Mutating a nanobody against a DUF4286 protein

The target was a DUF4286 domain-containing protein from the Bacteroidota/Chlorobiota group. The site was a patch of its helical surface with both nonpolar and charged side chains.

Target sequence: MKIIYNVTVSIDHDVQAEWLTWMKVDHIPAVLATGCFLEAKLSKILAEESGGLAYSIQYLCQDADTLEMYQEKHAPELQNIHHAKYLGKYAAFRTILRVEEVFKK

Starting nanobody: EVQLVESGGGLVQAGESLRLSCAASGSTSGIGAMGWYRQPPGKQREGVAAILDDGHTVYAESVKGRFAISKANAKNTVYLQMNSLRPEDTAVYYCKVYRGGGSYWGQGTQVTVSS

In silico complex, binder last:
């Protein structure tokens, strides 16, 4: 059963544009380069609250064992890089989802 | 360890094109992505484009439609085709490769676009 590793990021206004570019051209590619994920989907979270600067990054993983390997071998360094670059400017929340069924039209 | 050799920078007029290349050598197995950054005068280094080992490409919004990243897998070489150059594209351009969660940088090549 495939796993979605979802990371929700709230990012401050003054760095949002730079952060989004860095996510697209640096950080998400670095995560994918570990070989642990099949794809990544970067989405803006559409909210009417004053925040309005939250994004979801959904990384699709083949199985739970592969996600566990990523968490042990790669996640600490990659999370530290993001944290060091945006310290005090973001908050992150992580949710692990198991894909139960995919419905297509 | 990976060594990166960049080439193709120079002085051009606005509206002209340049093609940058970056060849990776050394321990190149396991490179999962390659990309380009730039550092404009007096500013911090910023991402420009990246290409994954499956060929998927991503771009900074400021260069979309003008720049094209590509690679030659047999040569471990990444290219940046820069069309319709503008003075604001003036920067030192750096190659970067991603390998197993780590990364390596080139020395940089100067691109100067005069109006």
């Amino acid at each position: 059963m495939k796993i979605i590793y979802n990371v929700t990021v709230s990012i401050d206004h003054d760095v949002q544009a730079e952060w989004l570019t860095w996510m697209k051209v640096d950080h998400i590619p670095a995560v994918l380069a570990t070989g642990c994920f099949l794809e990544a989907k970067l989405s803006k979270i559409l909210a009417e609250e004053s925040g309005g600067l939250a994004y979801s990054i959904q990384y699709l993983c083949q199985d739970a064992d592969t996600l566990e390997m990523y968490q042990e071998k790669h996640a600490p360094e990659l999370q530290n890089i993001h944290h060091a670059k945006y310290l005090g400017k973001y908050a992150a929340f992580r949710t692990i989802l198991r894909v139960e069924e995919v419905f297509k039209k | 360890e990976v060594q990166l050799v960049e080439s193709g920078g120079g002085l051009v007029q606005a509206g002209e094109s340049l093609r940058l290349s970056c060849a990776a050598s050394g321990s190149t197995s396991g490179i999962g992505a390659m990309g380009w950054y730039r550092q404009p005068p007096g500013k911090q280094r910023e991402g420009v484009a990246a290409i994954l080992d499956d060929g998927h490409t991503v771009y900074a919004e400021s260069v979309k439609g003008r720049f094209a990243i590509s690679k030659a897998n047999a040569k471990n070489t990444v290219y940046l085709q820069m069309n319709s150059l503008r003075p604001e594209d003036t920067a030192v351009y750096y190659c970067k490769v991603y390998r197993g969660g780590g990364s390596y940088w080139g020395q940089g090549t100067q691109v100067t676009v005069s109006s």

Residues are numbered sequentially along each chain, not by an antibody scheme. All structures and changes in binding came from computation, not experiment. Each variant was built on and compared with the best design so far, called the template. Mutated residues always belong to the nanobody.

1. Aspartate in place of Lys96 and asparagine in place of Gly102, both in CDR3, were predicted to destabilize the complex severely. Lys96 had formed a salt bridge with target Asp26, while Gly102 had no steady contact. The variant had no reliable pose. Turning an attractive charge pair into a repulsive one was the likely cause, though the mutations were not tested separately.

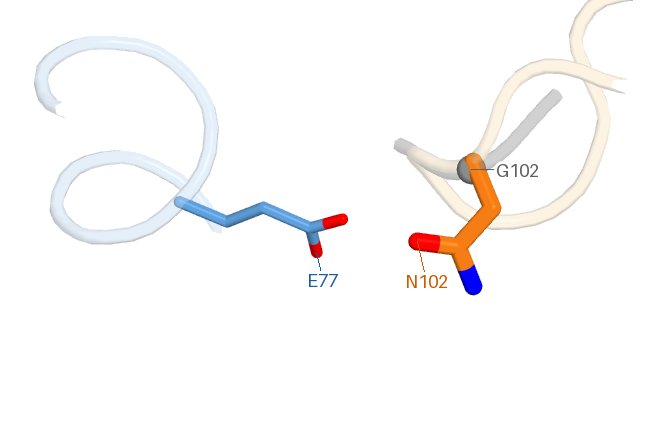
Asparagine in place of Gly102 with target Glu77; close-ups show the old side chain gray, the new one orange and target residues blue. These views use one predicted model apiece and draw its polar contacts as dashes; a bond that most other predictions lack is treated as absent in the text.

2. With isoleucine in place of Leu52 in CDR2 and leucine in place of Gly101 in CDR3, predicted affinity fell sharply. Leu52 had rested on target Pro29, and Gly101 had grazed target Thr34, His74, Glu77 and Leu78. No dependable arrangement emerged, and either mutation could have been responsible.

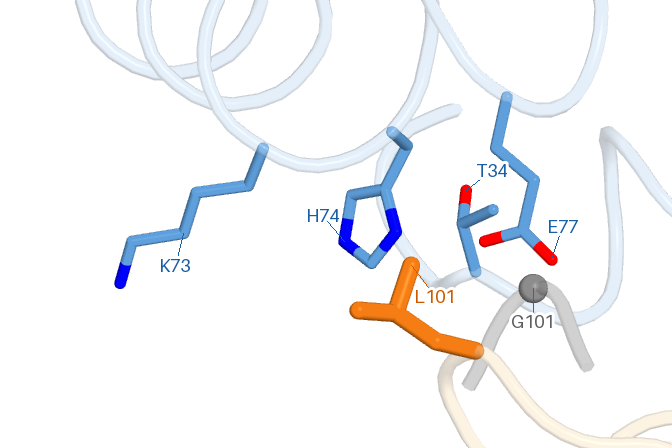
Leucine in place of Gly101, with target Thr34, Lys73, His74 and Glu77.

3. Tyrosine in place of both Leu52 and Gly100 gave a large predicted loss. Leu52 had lain against target Pro29, and Gly100 had brushed target Ala33 and His74. The variant could not be placed with confidence, perhaps because one or both rings needed more room than was available.

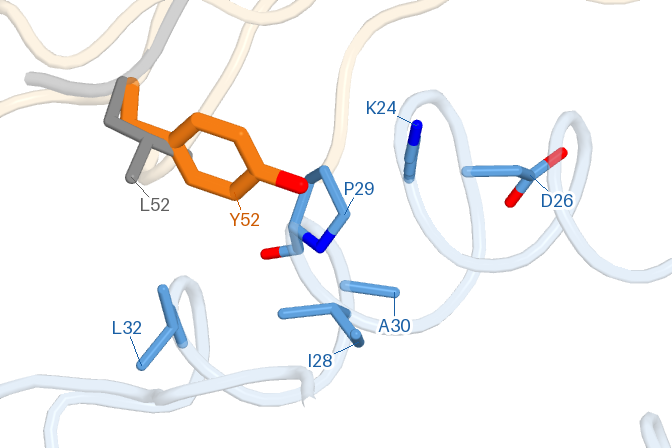
Tyrosine in place of Leu52, with target Ile28, Pro29 and Leu32.

4. Tryptophan in place of Tyr98 and lysine in place of Arg99, both in CDR3, were predicted to stabilize the complex. Tyr98 had hydrogen-bonded to the target's Asp26 and Val25 backbone, and packed against its Asp26, Ala30 and Ala33. Trp98 kept only the packing on Asp26 and Ala30. Lys99 skimmed target Ala33, where arginine had made no steady contact. The broader ring may have fitted the helix better, but neither mutation could be credited alone. This variant became the template.

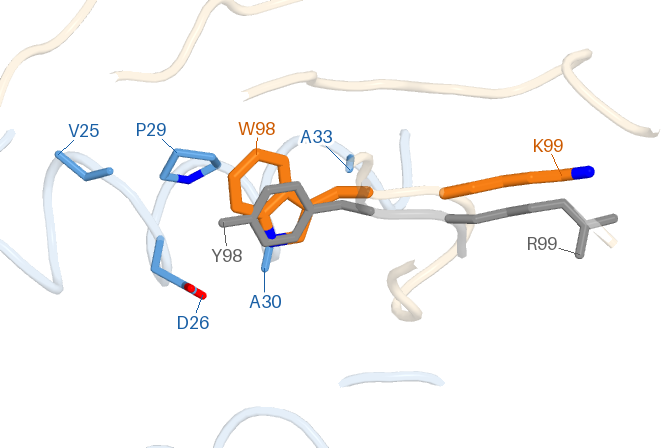
Tryptophan in place of Tyr98 and lysine in place of Arg99, with target Val25, Asp26, Pro29, Ala30 and Ala33.

5. Valine in place of Tyr59 in CDR2 and lysine in place of Gly100 were predicted to be very damaging. Tyr59 had only fleeting contact with target Val25, but in the new template Gly100 made a backbone-to-backbone hydrogen bond with target Ala33. The variant's position was uncertain. That close approach may have depended on glycine's small size and flexibility.

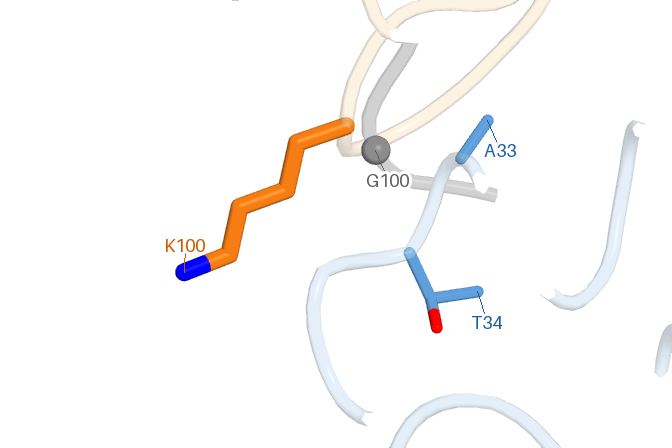
Lysine in place of Gly100, with target Ala33 and Thr34.

6. Glycine in place of Leu52 and valine in place of Gly100 brought a steep fall in predicted affinity. No convincing pose remained. The first mutation removed the side chain that had covered target Pro29, and the second added a branched one beside the backbone bond to target Ala33. Either could have hurt.

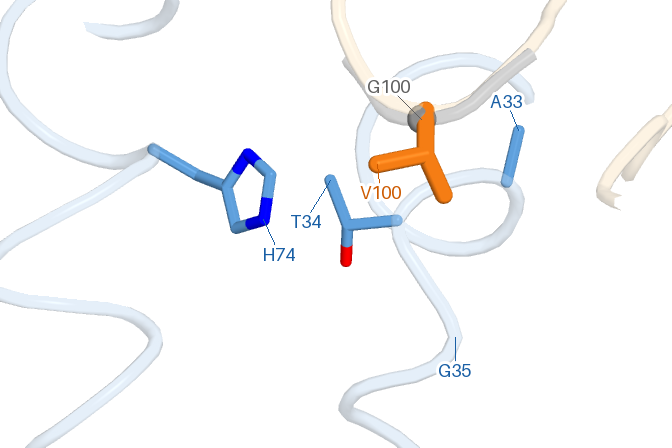
Valine in place of Gly100, with target Ala33, Thr34, Gly35 and His74.

7. Isoleucine in place of Tyr59 and lysine in place of Trp98 were predicted to destabilize the complex greatly. Tyr59 had hardly met target Val25, whereas Trp98 had sat on target Asp26 and Ala30. The variant found no trustworthy placement. Lysine might in principle have paired with Asp26, but was probably a poor substitute for a broad ring.

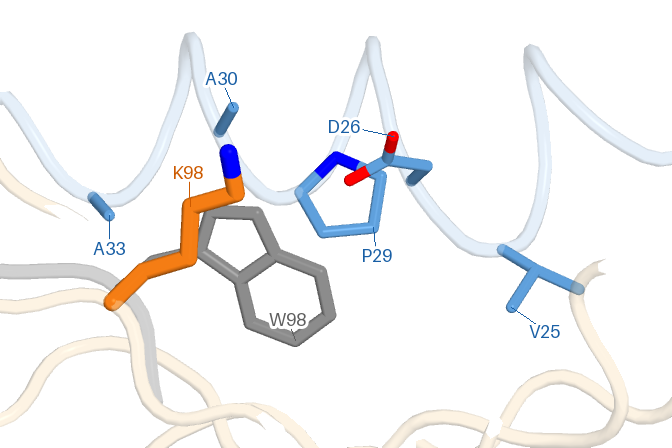
Lysine in place of Trp98, with target Asp26, Pro29 and Ala30.

8. Leucine in place of Ala50 and tryptophan in place of Leu52, both in CDR2, produced a heavy predicted loss. Ala50 had lightly touched target Val25 and Pro29, with Leu52 also against the proline. The pose became unreliable. Both mutations kept the surface nonpolar, so crowding was a plausible explanation.

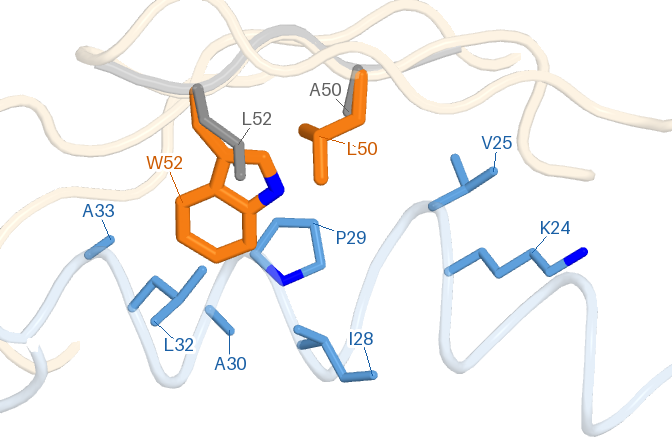
Leucine in place of Ala50 and tryptophan in place of Leu52, with target Val25, Ile28, Pro29 and Leu32.

9. For leucine in place of Gly32 in CDR1 and aspartate in place of Gly101, predicted affinity dropped a long way. Gly32 had just reached target Ala33, and Gly101 had grazed target Thr34 and His74. No clear binding mode was found. With so little contact to lose, added bulk, charge or altered loop shape may have mattered more.

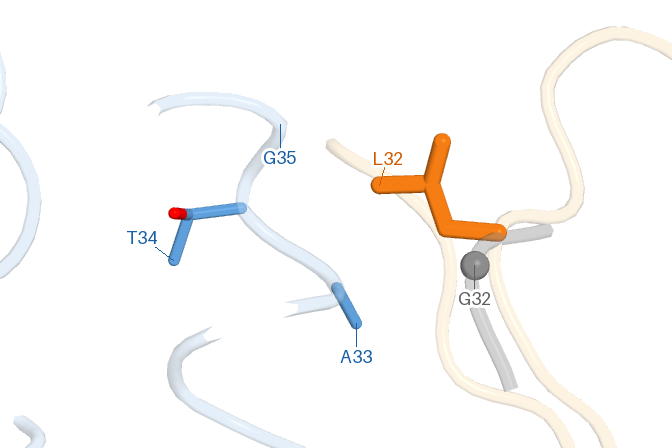
Leucine in place of Gly32, with target Ala33, Thr34 and Gly35.

10. Isoleucine in place of Gly32, on its own, was predicted to be highly damaging. The glycine had only brushed target Ala33, yet this single mutation left no credible pose. There may have been no room for a side chain, or CDR1 may have needed backbone angles that suit glycine.

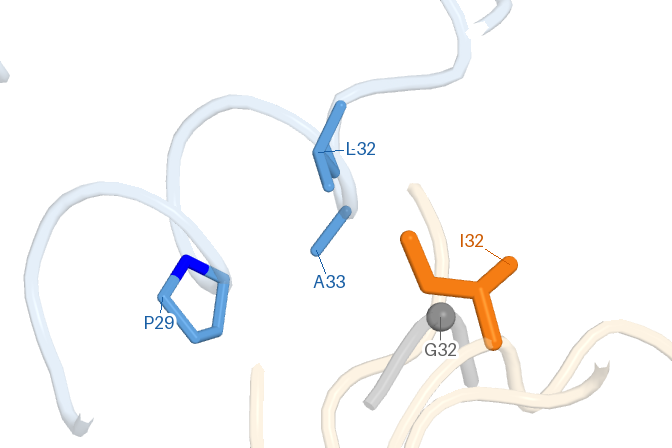
Isoleucine in place of Gly32, with target Pro29, Leu32 and Ala33.

11. Asparagine in place of Asp54 in CDR2 gave a predicted gain. Neither residue touched the target steadily, so the contacts did not explain it. Removing a negative charge at nearly constant size might have acted indirectly. The mutation joined Trp98 and Lys99 in the template.

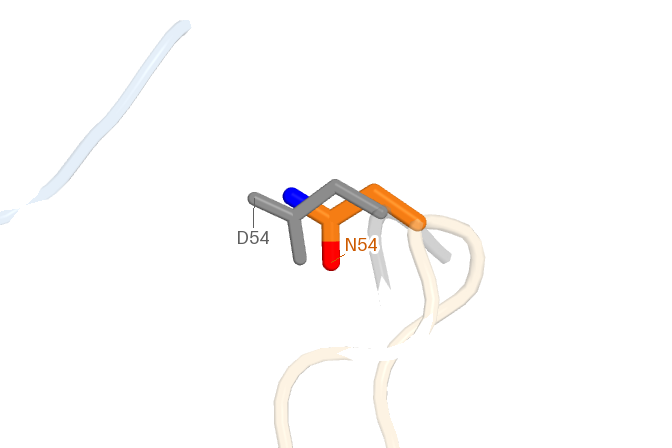
Asparagine in place of Asp54, with no target residue near enough to draw.

12. Leucine in place of Ala33 in CDR1 and tyrosine in place of Lys96 were predicted to weaken binding greatly. The nanobody's alanine had skimmed the target's Pro29 and Ala33, and Lys96 had paired with target Asp26. The variant had no settled position. Tyrosine could not supply the positive charge, and leucine may have added crowding.

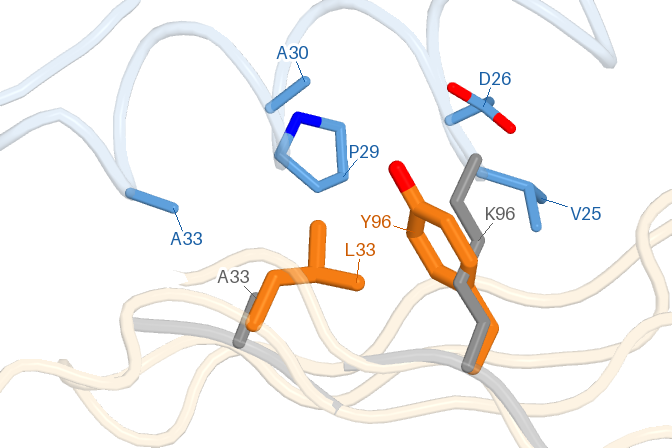
Leucine in place of Ala33 and tyrosine in place of Lys96, with target Asp26, Pro29, Ala30 and Ala33.

13. Isoleucine in place of Leu52 and alanine in place of Tyr59 were predicted to be advantageous. Ile52 packed against target Pro29 as leucine had, and Ala59 remained in marginal contact with target Val25, so the contacts offered no reason for the gain. Isoleucine was evidently acceptable here, which pointed to Leu101 as the likelier problem in variant 2, although the template had since changed. Both mutations were carried forward.

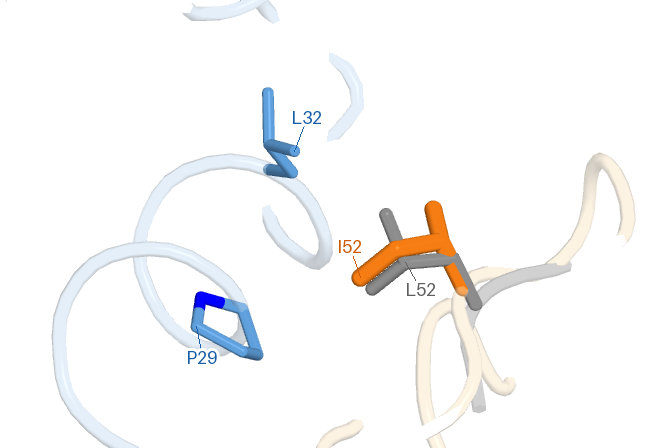
Isoleucine in place of Leu52, with target Pro29 and Leu32.

14. Tryptophan in place of Val58 in CDR2 and histidine in place of Lys96 led to a major predicted loss. Val58 had packed against target Val25, and Lys96 had still bridged to target Asp26. The modelled placement was unreliable. Histidine, shorter and mostly neutral, probably could not replace the lysine, and tryptophan may have overfilled the valine's space.

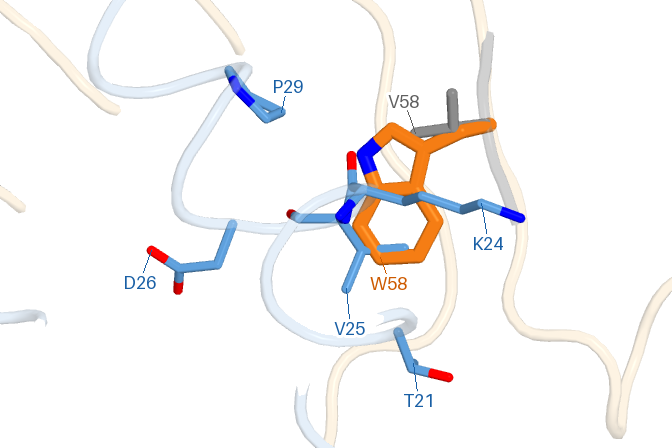
Tryptophan in place of Val58, with target Thr21, Lys24 and Val25.

15. Arginine in place of both Ala33 and Gly100 was predicted to destabilize the complex badly. The alanine had sat lightly against target Pro29 and Ala33, and the glycine had held the backbone bond to the latter. No well-defined pose resulted. Two long, charged side chains were probably hard to accommodate against these small nonpolar residues.

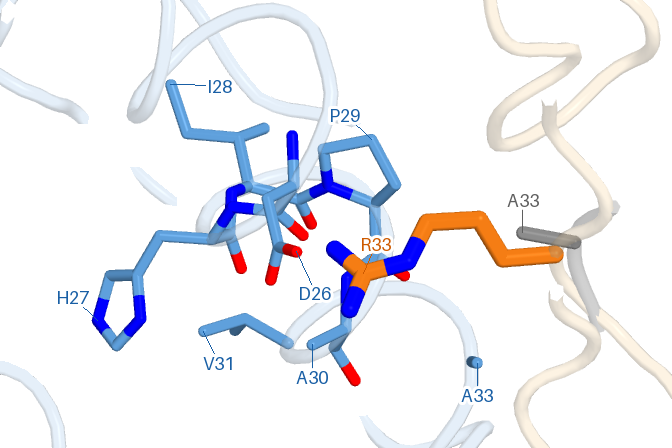
Arginine in place of Ala33, with target Asp26, Pro29, Ala30 and Ala33.

16. With threonine in place of Gly32, predicted affinity fell steeply. Glycine had made only slight contact with target Ala33, and the variant could not be positioned reliably. Threonine is smaller and more polar than isoleucine but fared similarly, suggesting a need for glycine, or at least an intolerance of branching next to the backbone.

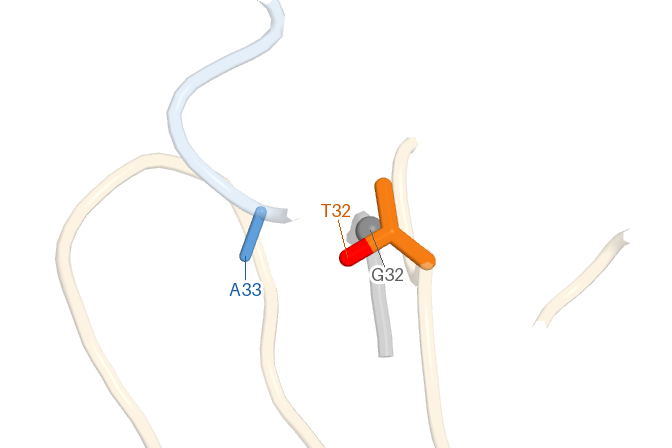
Threonine in place of Gly32, with target Ala33.

The best design was variant 13, carrying Ile52, Asn54, Ala59, Trp98 and Lys99. Its predicted binding was far better than the starting nanobody's, though its modelled interface was only moderately confident.

Final nanobody: EVQLVESGGGLVQAGESLRLSCAASGSTSGIGAMGWYRQPPGKQREGVAAIIDNGHTVAAESVKGRFAISKANAKNTVYLQMNSLRPEDTAVYYCKVWKGGGSYWGQGTQVTVSS

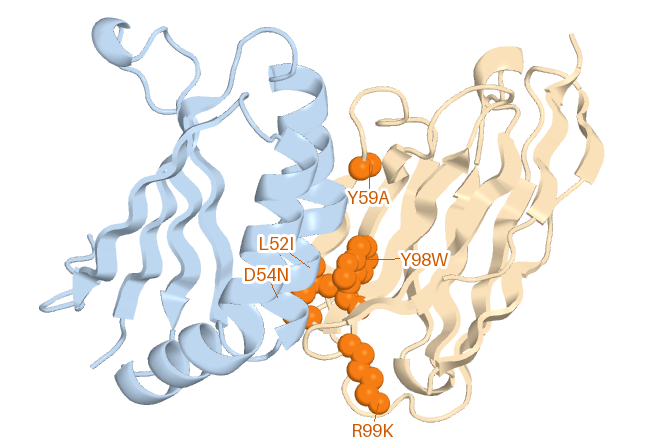
The final complex, with the target pale blue, the nanobody pale orange and the side chains that differ from the start as orange spheres.

The predictions favored a close fit along the target helix from Val25 to Ala33. Target Asp26 was served by a salt bridge from nanobody Lys96 and a hydrogen bond from framework Tyr37, which was never mutated. Compact nonpolar side chains suited the neighboring surface, with the nanobody's Ala50 and Val58 on target Val25 and its Ile52 on target Pro29. An aromatic ring at nanobody position 98, finally tryptophan, covered target Asp26, Pro29 and Ala30, while nanobody Gly100 bonded to the backbone of target Ala33. One possible weakness went untested: framework Lys64 lay near the like-charged target Lys24.

The predictions argued against branched side chains at nanobody Gly32, the only harm isolated by single mutations. On the weaker evidence of paired mutations, they also favored keeping the nanobody's Lys96, Gly100 and Gly101, and avoiding extra bulk at its positions 33, 50, 52 and 58.